Scientist: How does an antibody grip a surface where greasy side chains lie among glutamates and glutamines? It has to cover the first kind without stranding the second, and that is the problem at this site on antibiotic biosynthesis monooxygenase from Bifidobacterium.

The target sequence is: MQVIYATVHVKDENKTEFVRIMTELVTKSAAEPGCAGYNLLQREDDPNEFAFVEFWPTEEAHTAHCDTEHFQTLFPQACALIEGEVEGIISNVLV

The starting antibody Fv is: VH: QVQLVQSGAEVKKPGASVKVSCKASGYTFTDYTMNWMRQAPGQGLEWMGWIAIGTGIIKYADKFQGRVTFTLDTSISTAYMELSRLRSDDTAVYYCARSTPKYTAPIDYWGQGTLVTVSS VL: DVVMTQSPLSLPVTLGQPASISCRSSQSLVSVYGKNALHWYLQKPGQSPQLLIYKDSNRASGVPDRFSGSGSGTDFTLKISRVEAEDVGVYYCMQNLYTPYTFGQGTKLEIK

Backbone model:
Amino acid sequence: MQVIYATVHVKDENKTEFVRIMTELVTKSAAEPGCAGYNLLQREDDPNEFAFVEFWPTEEAHTAHCDTEHFQTLFPQACALIEGEVEGIISNVLV
Amino acid sequence: QVQLVQSGAEVKKPGASVKVSCKASGYTFTDYTMNWMRQAPGQGLEWMGWIAIGTGIIKYADKFQGRVTFTLDTSISTAYMELSRLRSDDTAVYYCARSTPKYTAPIDYWGQGTLVTVSS
Amino acid sequence: DVVMTQSPLSLPVTLGQPASISCRSSQSLVSVYGKNALHWYLQKPGQSPQLLIYKDSNRASGVPDRFSGSGSGTDFTLKISRVEAEDVGVYYCMQNLYTPYTFGQGTKLEIK
């Protein structure tokens, strides 16, 4: 089981559109047969900071996700609304 | 047949603005992203940003943030790039070029280019 | 910004001979979300750039099979198996994994 997470910062003027795009991306990604979990998080004490948390049982499942229509069309639009770049961190589940 | 036809050459003085048009035909304009590049005389290519036409979402290259504006008139399938506070080192050929809105999609069709000359 | 470094910058080639152009990126073009976001363009004299190779190794429509691309990570190569007169121009690599999108300096191919 691989977990991918990233933190991003979104300015006030972009938050509504960012959440709209990400809601669609999350909804479609969670419906993929290879997806074990996909969530957008908002930091409680900094509402402009968000995190993507993704659960993929296999590397092949994540590769297939990156090739989907919804990832390919929605991810670049979400990235345009954040400050800086999205840097995903891959971790293995230990416990 | 995909075509991107740009407005004609312009001569401007320092401090002025220029607005370059890019009229698309042969495809569904709103399904694509429009990129803007420039090429100074005898130099390489420099990306200025893109606009996702269907959503209006824009990414400017940081170097041009605050001086460049991308706009659209979807009723005539036309994209515009306006560059303000021109300097002599803004002298270049300006290109529009499309890509699909997909992640890391190549820039596939280019306009003919618009020469903008900035001189005092 | 990701710096794309091409070599050579000038490439005189005898007609019918092979040619090879190198492109190196200042950081890896492989990330969790995407890879091989490296494209090659040809700008013929007096023309706009045209797409030759996309995503490292895929030929664009209408591009002859004498053109091939390879590489990964930071090192990429465009090869022309037999240079023809119509291949004259400036070749650019470009990455679009990170913004700003960046181009190499260009390699001017000439028939000697």

Colleague: The structures and binding outcomes here are all computed predictions, with no measurements behind them. HC and LC mark the antibody's heavy and light chains, each numbered sequentially.

Scientist: What does changing HC tryptophan 50 to glutamine in CDR-H2 do?

Colleague: It brings a large predicted loss against the start, our initial reference. HC Trp50 rests against target Ala80, whereas the glutamine design has no reliable binding geometry. A polar amide is probably a poor partner for that methyl group.

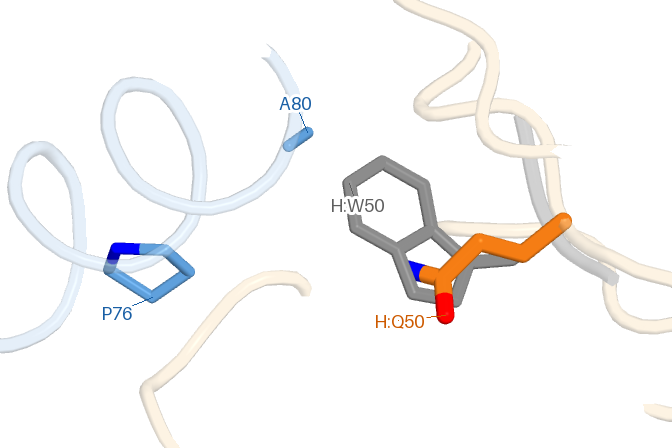
HC tryptophan 50 to glutamine, with the old side chain gray, the new one orange, and target Pro76 and Ala80 blue. In every panel, a dashed line is a polar contact in that particular model; some don't hold up in repeat predictions, and the text doesn't count them.

Scientist: And LC valine 32 to glutamate, in CDR-L1?

Colleague: That is predicted to weaken binding greatly. LC Val32 lies against target Ile90, and with glutamate the antibody cannot be placed confidently. The likely cost is pressing a charge onto a hydrophobic strand residue.

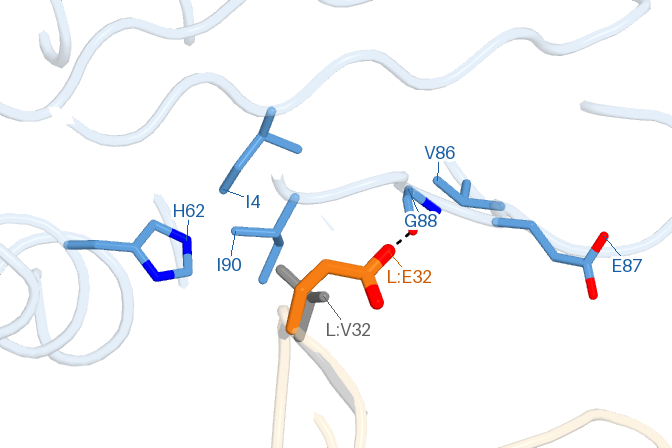
LC valine 32 to glutamate, with target Ile4, His62, Glu87 and Ile90.

Scientist: Next door, what about LC tyrosine 33 to isoleucine?

Colleague: This design is predicted to bind far more weakly. The tyrosine contacts target Phe71, Phe75, Val86 and Gly88, while isoleucine leaves the complex uncertain. A shorter, branched side chain presumably cannot span that patch.

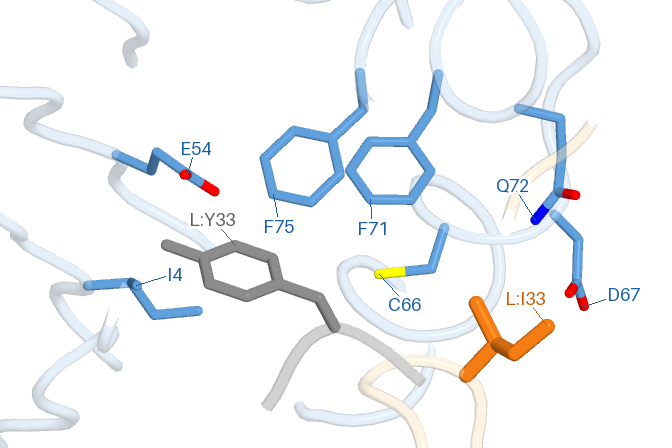
LC tyrosine 33 to isoleucine, overlaid on the reference pose, with target Glu54, Phe71 and Phe75.

Scientist: How does HC threonine 55 to serine fare in CDR-H2?

Colleague: Predicted binding is about the same, so the reference stays. Either residue only grazes target Gln77, suggesting that threonine's methyl group matters little. Elsewhere, HC Lys59 comes to rest on target Ala80.

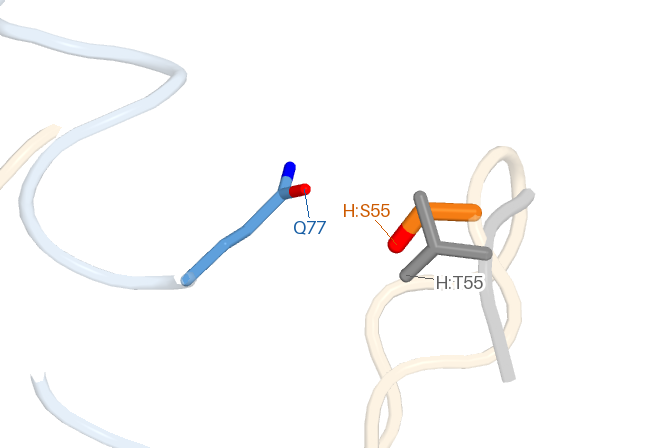
HC threonine 55 to serine, beside target Gln77.

Scientist: In CDR-H3, what follows from HC proline 101 to asparagine?

Colleague: There is no appreciable predicted gain or loss. Both residues skim target Gln72, Thr73 and Pro76, and HC Lys59 again meets target Ala80. The loop does not seem to require proline's rigidity.

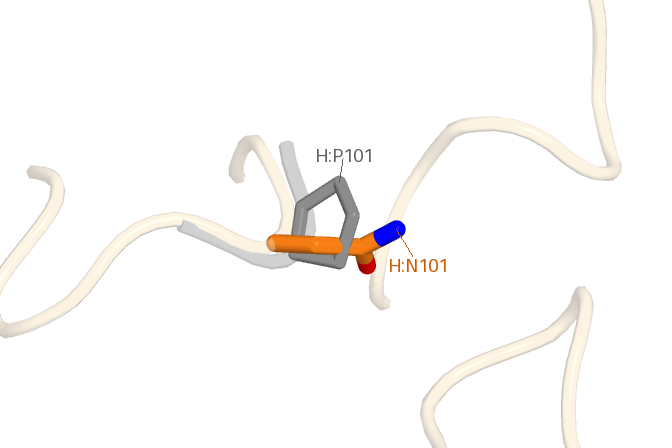
HC proline 101 to asparagine, with no target residue near enough to draw.

Scientist: And HC proline 101 to lysine?

Colleague: A large predicted loss. Proline's light contact gives way to a complex with no dependable arrangement. Since asparagine is tolerated, I suspect lysine's length or charge.

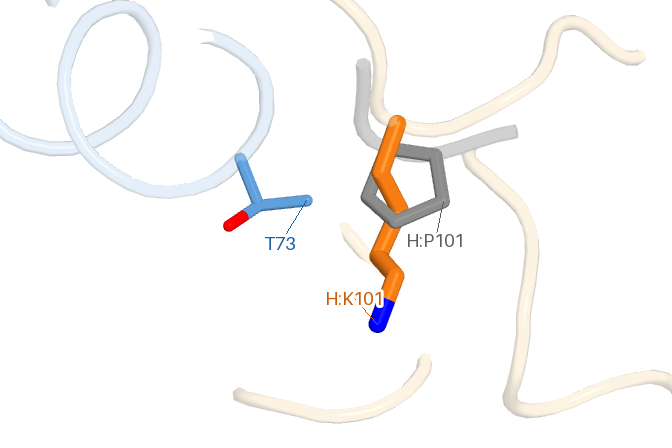
HC proline 101 to lysine, near target Thr73.

Scientist: What about LC glycine 34 to serine, in CDR-L1?

Colleague: It is predicted to strengthen binding, and this design becomes the reference. Neither residue holds a steady contact with the target. HC Lys59 gains its contact with target Ala80, but that also appears in designs without a benefit. Serine may restrict the loop's flexibility beside LC Tyr33.

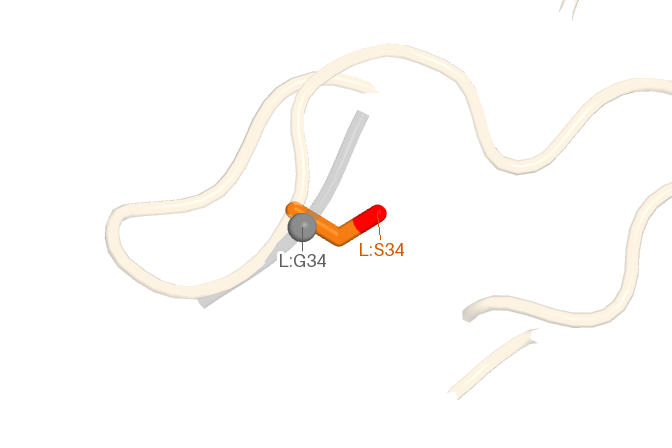
LC glycine 34 to serine, with no target residue within drawing range.

Scientist: In CDR-L3, how does LC tyrosine 101 to phenylalanine compare?

Colleague: The design is predicted to bind more tightly, so the change is carried forward. Neither ring consistently touches the target, and the contacts do not explain why removing the hydroxyl helps.

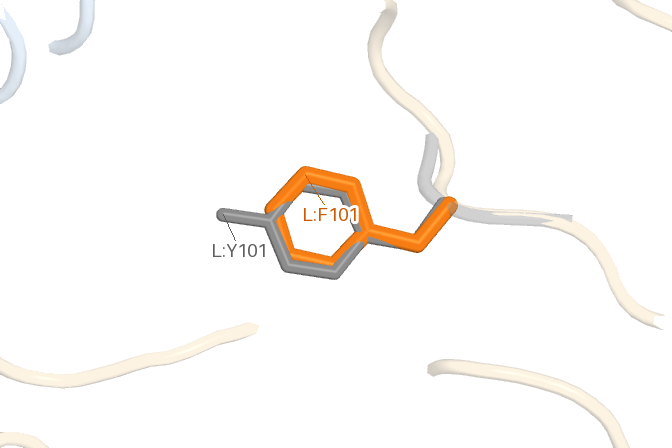
LC tyrosine 101 to phenylalanine, with no target residue close enough to show.

Scientist: What comes of HC alanine 52 to asparagine, in CDR-H2?

Colleague: A predicted gain, and it joins LC Ser34 and LC Phe101 in the reference. Alanine makes no lasting target contact, while asparagine just reaches target Gln77. The two amides may suit each other, though such faint contact is thin evidence.

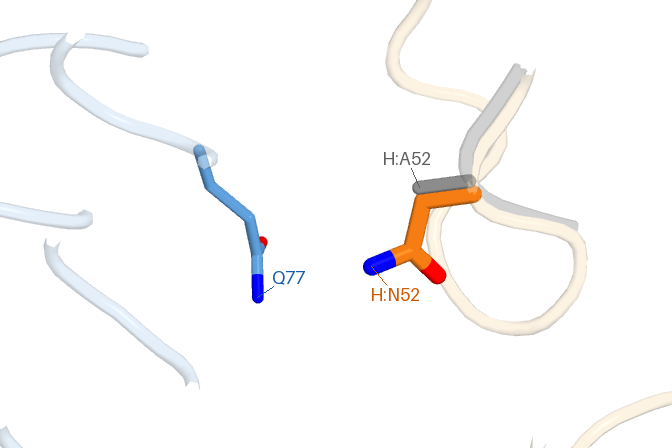
HC alanine 52 to asparagine, beside target Gln77.

Scientist: Suppose we change HC lysine 102 to glutamine in CDR-H3?

Colleague: Predicted binding hardly moves, and lysine stays. Its salt bridge with target Glu69 becomes a hydrogen bond, and contact with target Gln72 persists. HC Thr55 also gains a hydrogen bond to target Gln77. A neutral donor apparently serves about as well as a positive charge here.

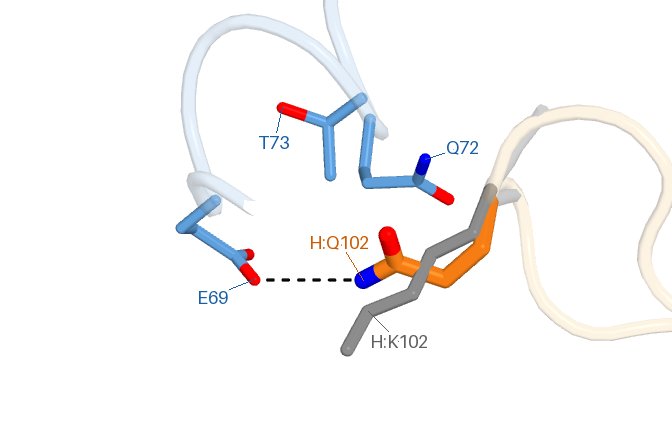
HC lysine 102 to glutamine, with target Glu69, Gln72 and Thr73.

Scientist: Back in CDR-H2, what about HC tryptophan 50 to valine?

Colleague: It is predicted to bind about as well as the reference, which keeps tryptophan. Valine loses the contact with target Ala80, but HC Ile57 now meets target Leu81, and HC Lys59 hydrogen-bonds to the backbone of target Ile82. Those contacts may compensate. Glutamine's problem could therefore be polarity more than size, although that change is made in a different reference.

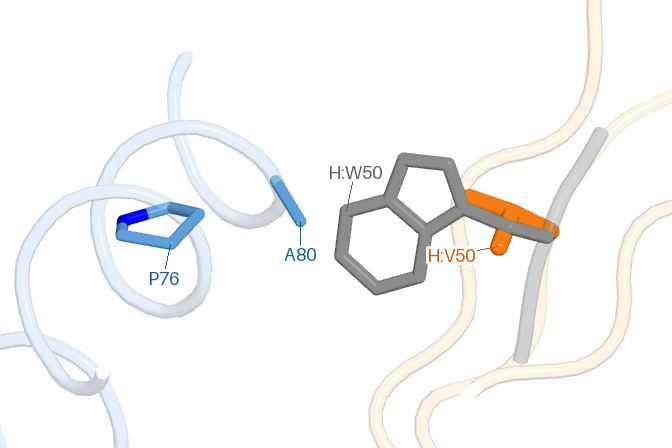
HC tryptophan 50 to valine, with target Pro76 and Ala80.

Scientist: And LC valine 32 to leucine?

Colleague: Predicted binding stays level, so valine remains. Both side chains sit against target Gly88 and Ile90. HC Thr55 gains a hydrogen bond to target Gln77 and HC Ile57 reaches target Leu81, while HC Tyr103 leaves target Phe71 and LC Tyr33 loses the hydrogen bond it makes to target Glu54 in the reference. Taken with glutamate, this suggests that nonpolar character matters more than exact size.

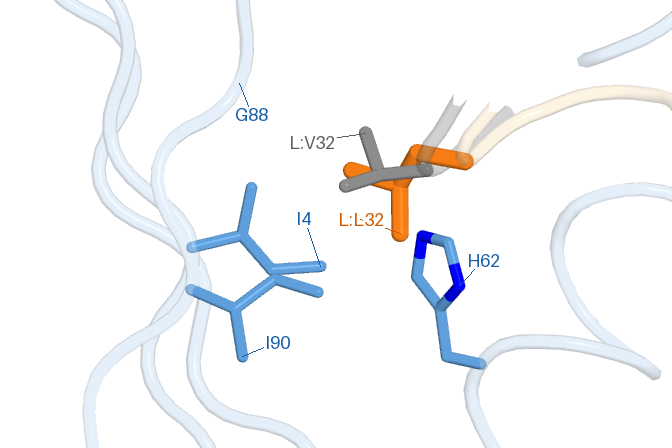
LC valine 32 to leucine, with target Ile4, His62, Gly88 and Ile90.

Scientist: What does HC isoleucine 57 to tyrosine do in CDR-H2?

Colleague: It is predicted to weaken binding sharply. Isoleucine leans on target Gln77. Tyrosine keeps that contact, adds target Glu17, Ile21, Ala80 and Leu81, and hydrogen-bonds to that glutamate. The LC Val32 backbone also bonds to target His62, while HC Lys59 loses target Ala80. The broader contact does not explain the result, though the bulky ring might shift the antibody into a less favorable fit.

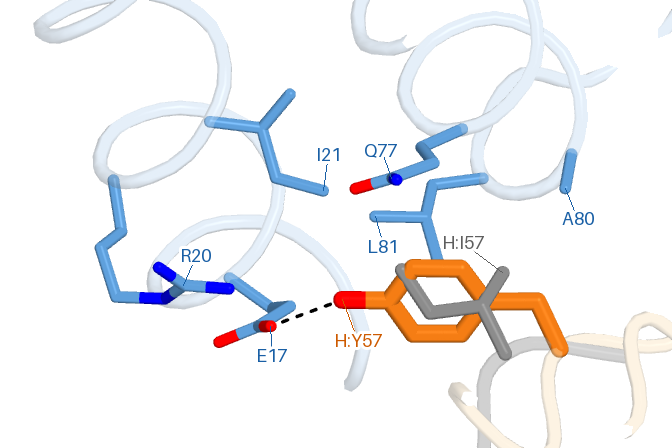
HC isoleucine 57 to tyrosine, with target Glu17, Ile21, Gln77, Ala80 and Leu81.

Scientist: How about LC threonine 99 to histidine, in CDR-L3?

Colleague: The predicted loss is large. Threonine hydrogen-bonds to target Glu85 through both backbone and side chain, and histidine keeps only the backbone bond. Its larger ring probably cannot place a donor where the compact hydroxyl meets the carboxylate.

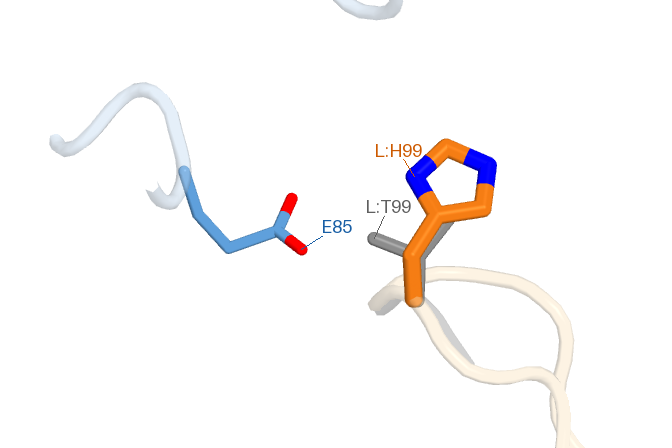
LC threonine 99 to histidine, beside target Glu85.

Scientist: What happens with LC tyrosine 33 to threonine?

Colleague: That design is predicted to bind much more weakly. In the reference, tyrosine bonds to target Glu54 and nestles against target Phe71, Phe75 and Val86. With threonine, no trustworthy placement emerges. Neither a small hydroxyl-bearing residue nor isoleucine substitutes, which points to the aromatic ring's reach and flat surface.

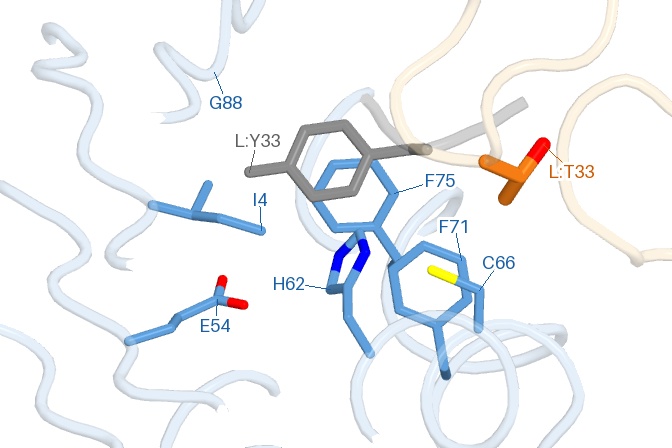
LC tyrosine 33 to threonine, with target Glu54, Phe71, Phe75 and Gly88.

Scientist: And HC tyrosine 103 to methionine, in CDR-H3?

Colleague: A predicted loss, though a less severe one. Methionine preserves the contacts with target Phe71, Phe75 and Pro76 and the backbone hydrogen bonds to target Gln72, but loses tyrosine's packing against that glutamine. LC Tyr33 trades its bond to target Glu54 for contact with target Gly88, and HC Thr55 bonds to target Gln77. A flexible chain seems to fill this space less fully than a ring.

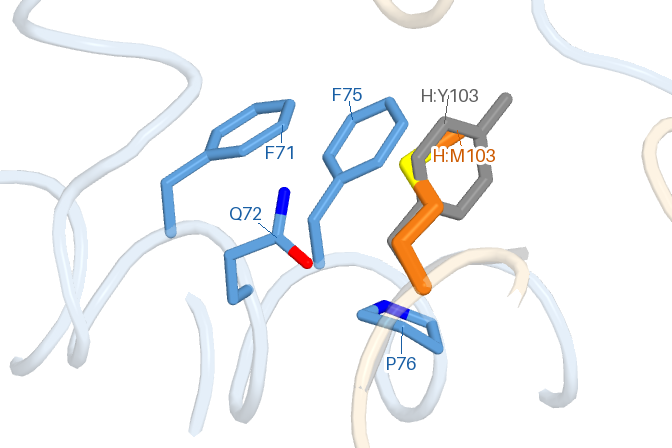
HC tyrosine 103 to methionine, with target Phe71, Gln72, Phe75 and Pro76.

Scientist: What about LC tyrosine 98 to histidine, in CDR-L3?

Colleague: Predicted binding is essentially unchanged, and the reference stands. Histidine still lies against target Glu85 and adds a hydrogen bond to it, but LC Thr99 loses its bonds to the same glutamate. The exchange plausibly evens out.

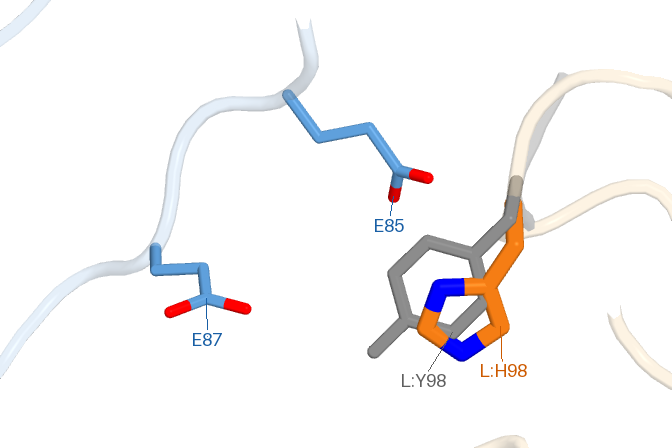
LC tyrosine 98 to histidine, with target Glu85 and Glu87.

Scientist: Which design ranks highest overall?

Colleague: The one combining LC glycine 34 to serine, LC tyrosine 101 to phenylalanine and HC alanine 52 to asparagine. It is predicted to bind far more tightly than the start, with a confidently modelled interface.

Its sequence is: VH: QVQLVQSGAEVKKPGASVKVSCKASGYTFTDYTMNWMRQAPGQGLEWMGWINIGTGIIKYADKFQGRVTFTLDTSISTAYMELSRLRSDDTAVYYCARSTPKYTAPIDYWGQGTLVTVSS VL: DVVMTQSPLSLPVTLGQPASISCRSSQSLVSVYSKNALHWYLQKPGQSPQLLIYKDSNRASGVPDRFSGSGSGTDFTLKISRVEAEDVGVYYCMQNLYTPFTFGQGTKLEIK

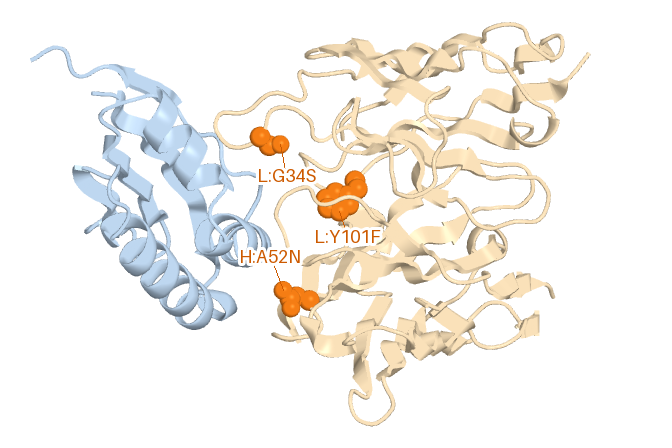
The whole final complex, with the target pale blue, the antibody pale orange and side chains differing from the start as orange spheres.

Scientist: So what does this target want from a binder?

Colleague: The predictions favor aromatic rings at LC 33 and HC 103 against target Phe71 and Phe75, and a nonpolar residue at LC 32 over target Ile90. They favor hydrogen-bond donors for the glutamates: threonine at LC 99, alongside tyrosine or histidine at LC 98, for target Glu85, and lysine or glutamine at HC 102 for target Glu69. Near target Gln77 and Ala80, they prefer isoleucine at HC 57 and a hydrophobic residue at HC 50. LC Ser34, LC Phe101 and HC Asn52 each bring a predicted gain despite little or no direct contact.

They argue against replacing the rings at LC 33 and HC 103, and against glutamate at LC 32, histidine at LC 99, glutamine at HC 50, tyrosine at HC 57 and lysine at HC 101.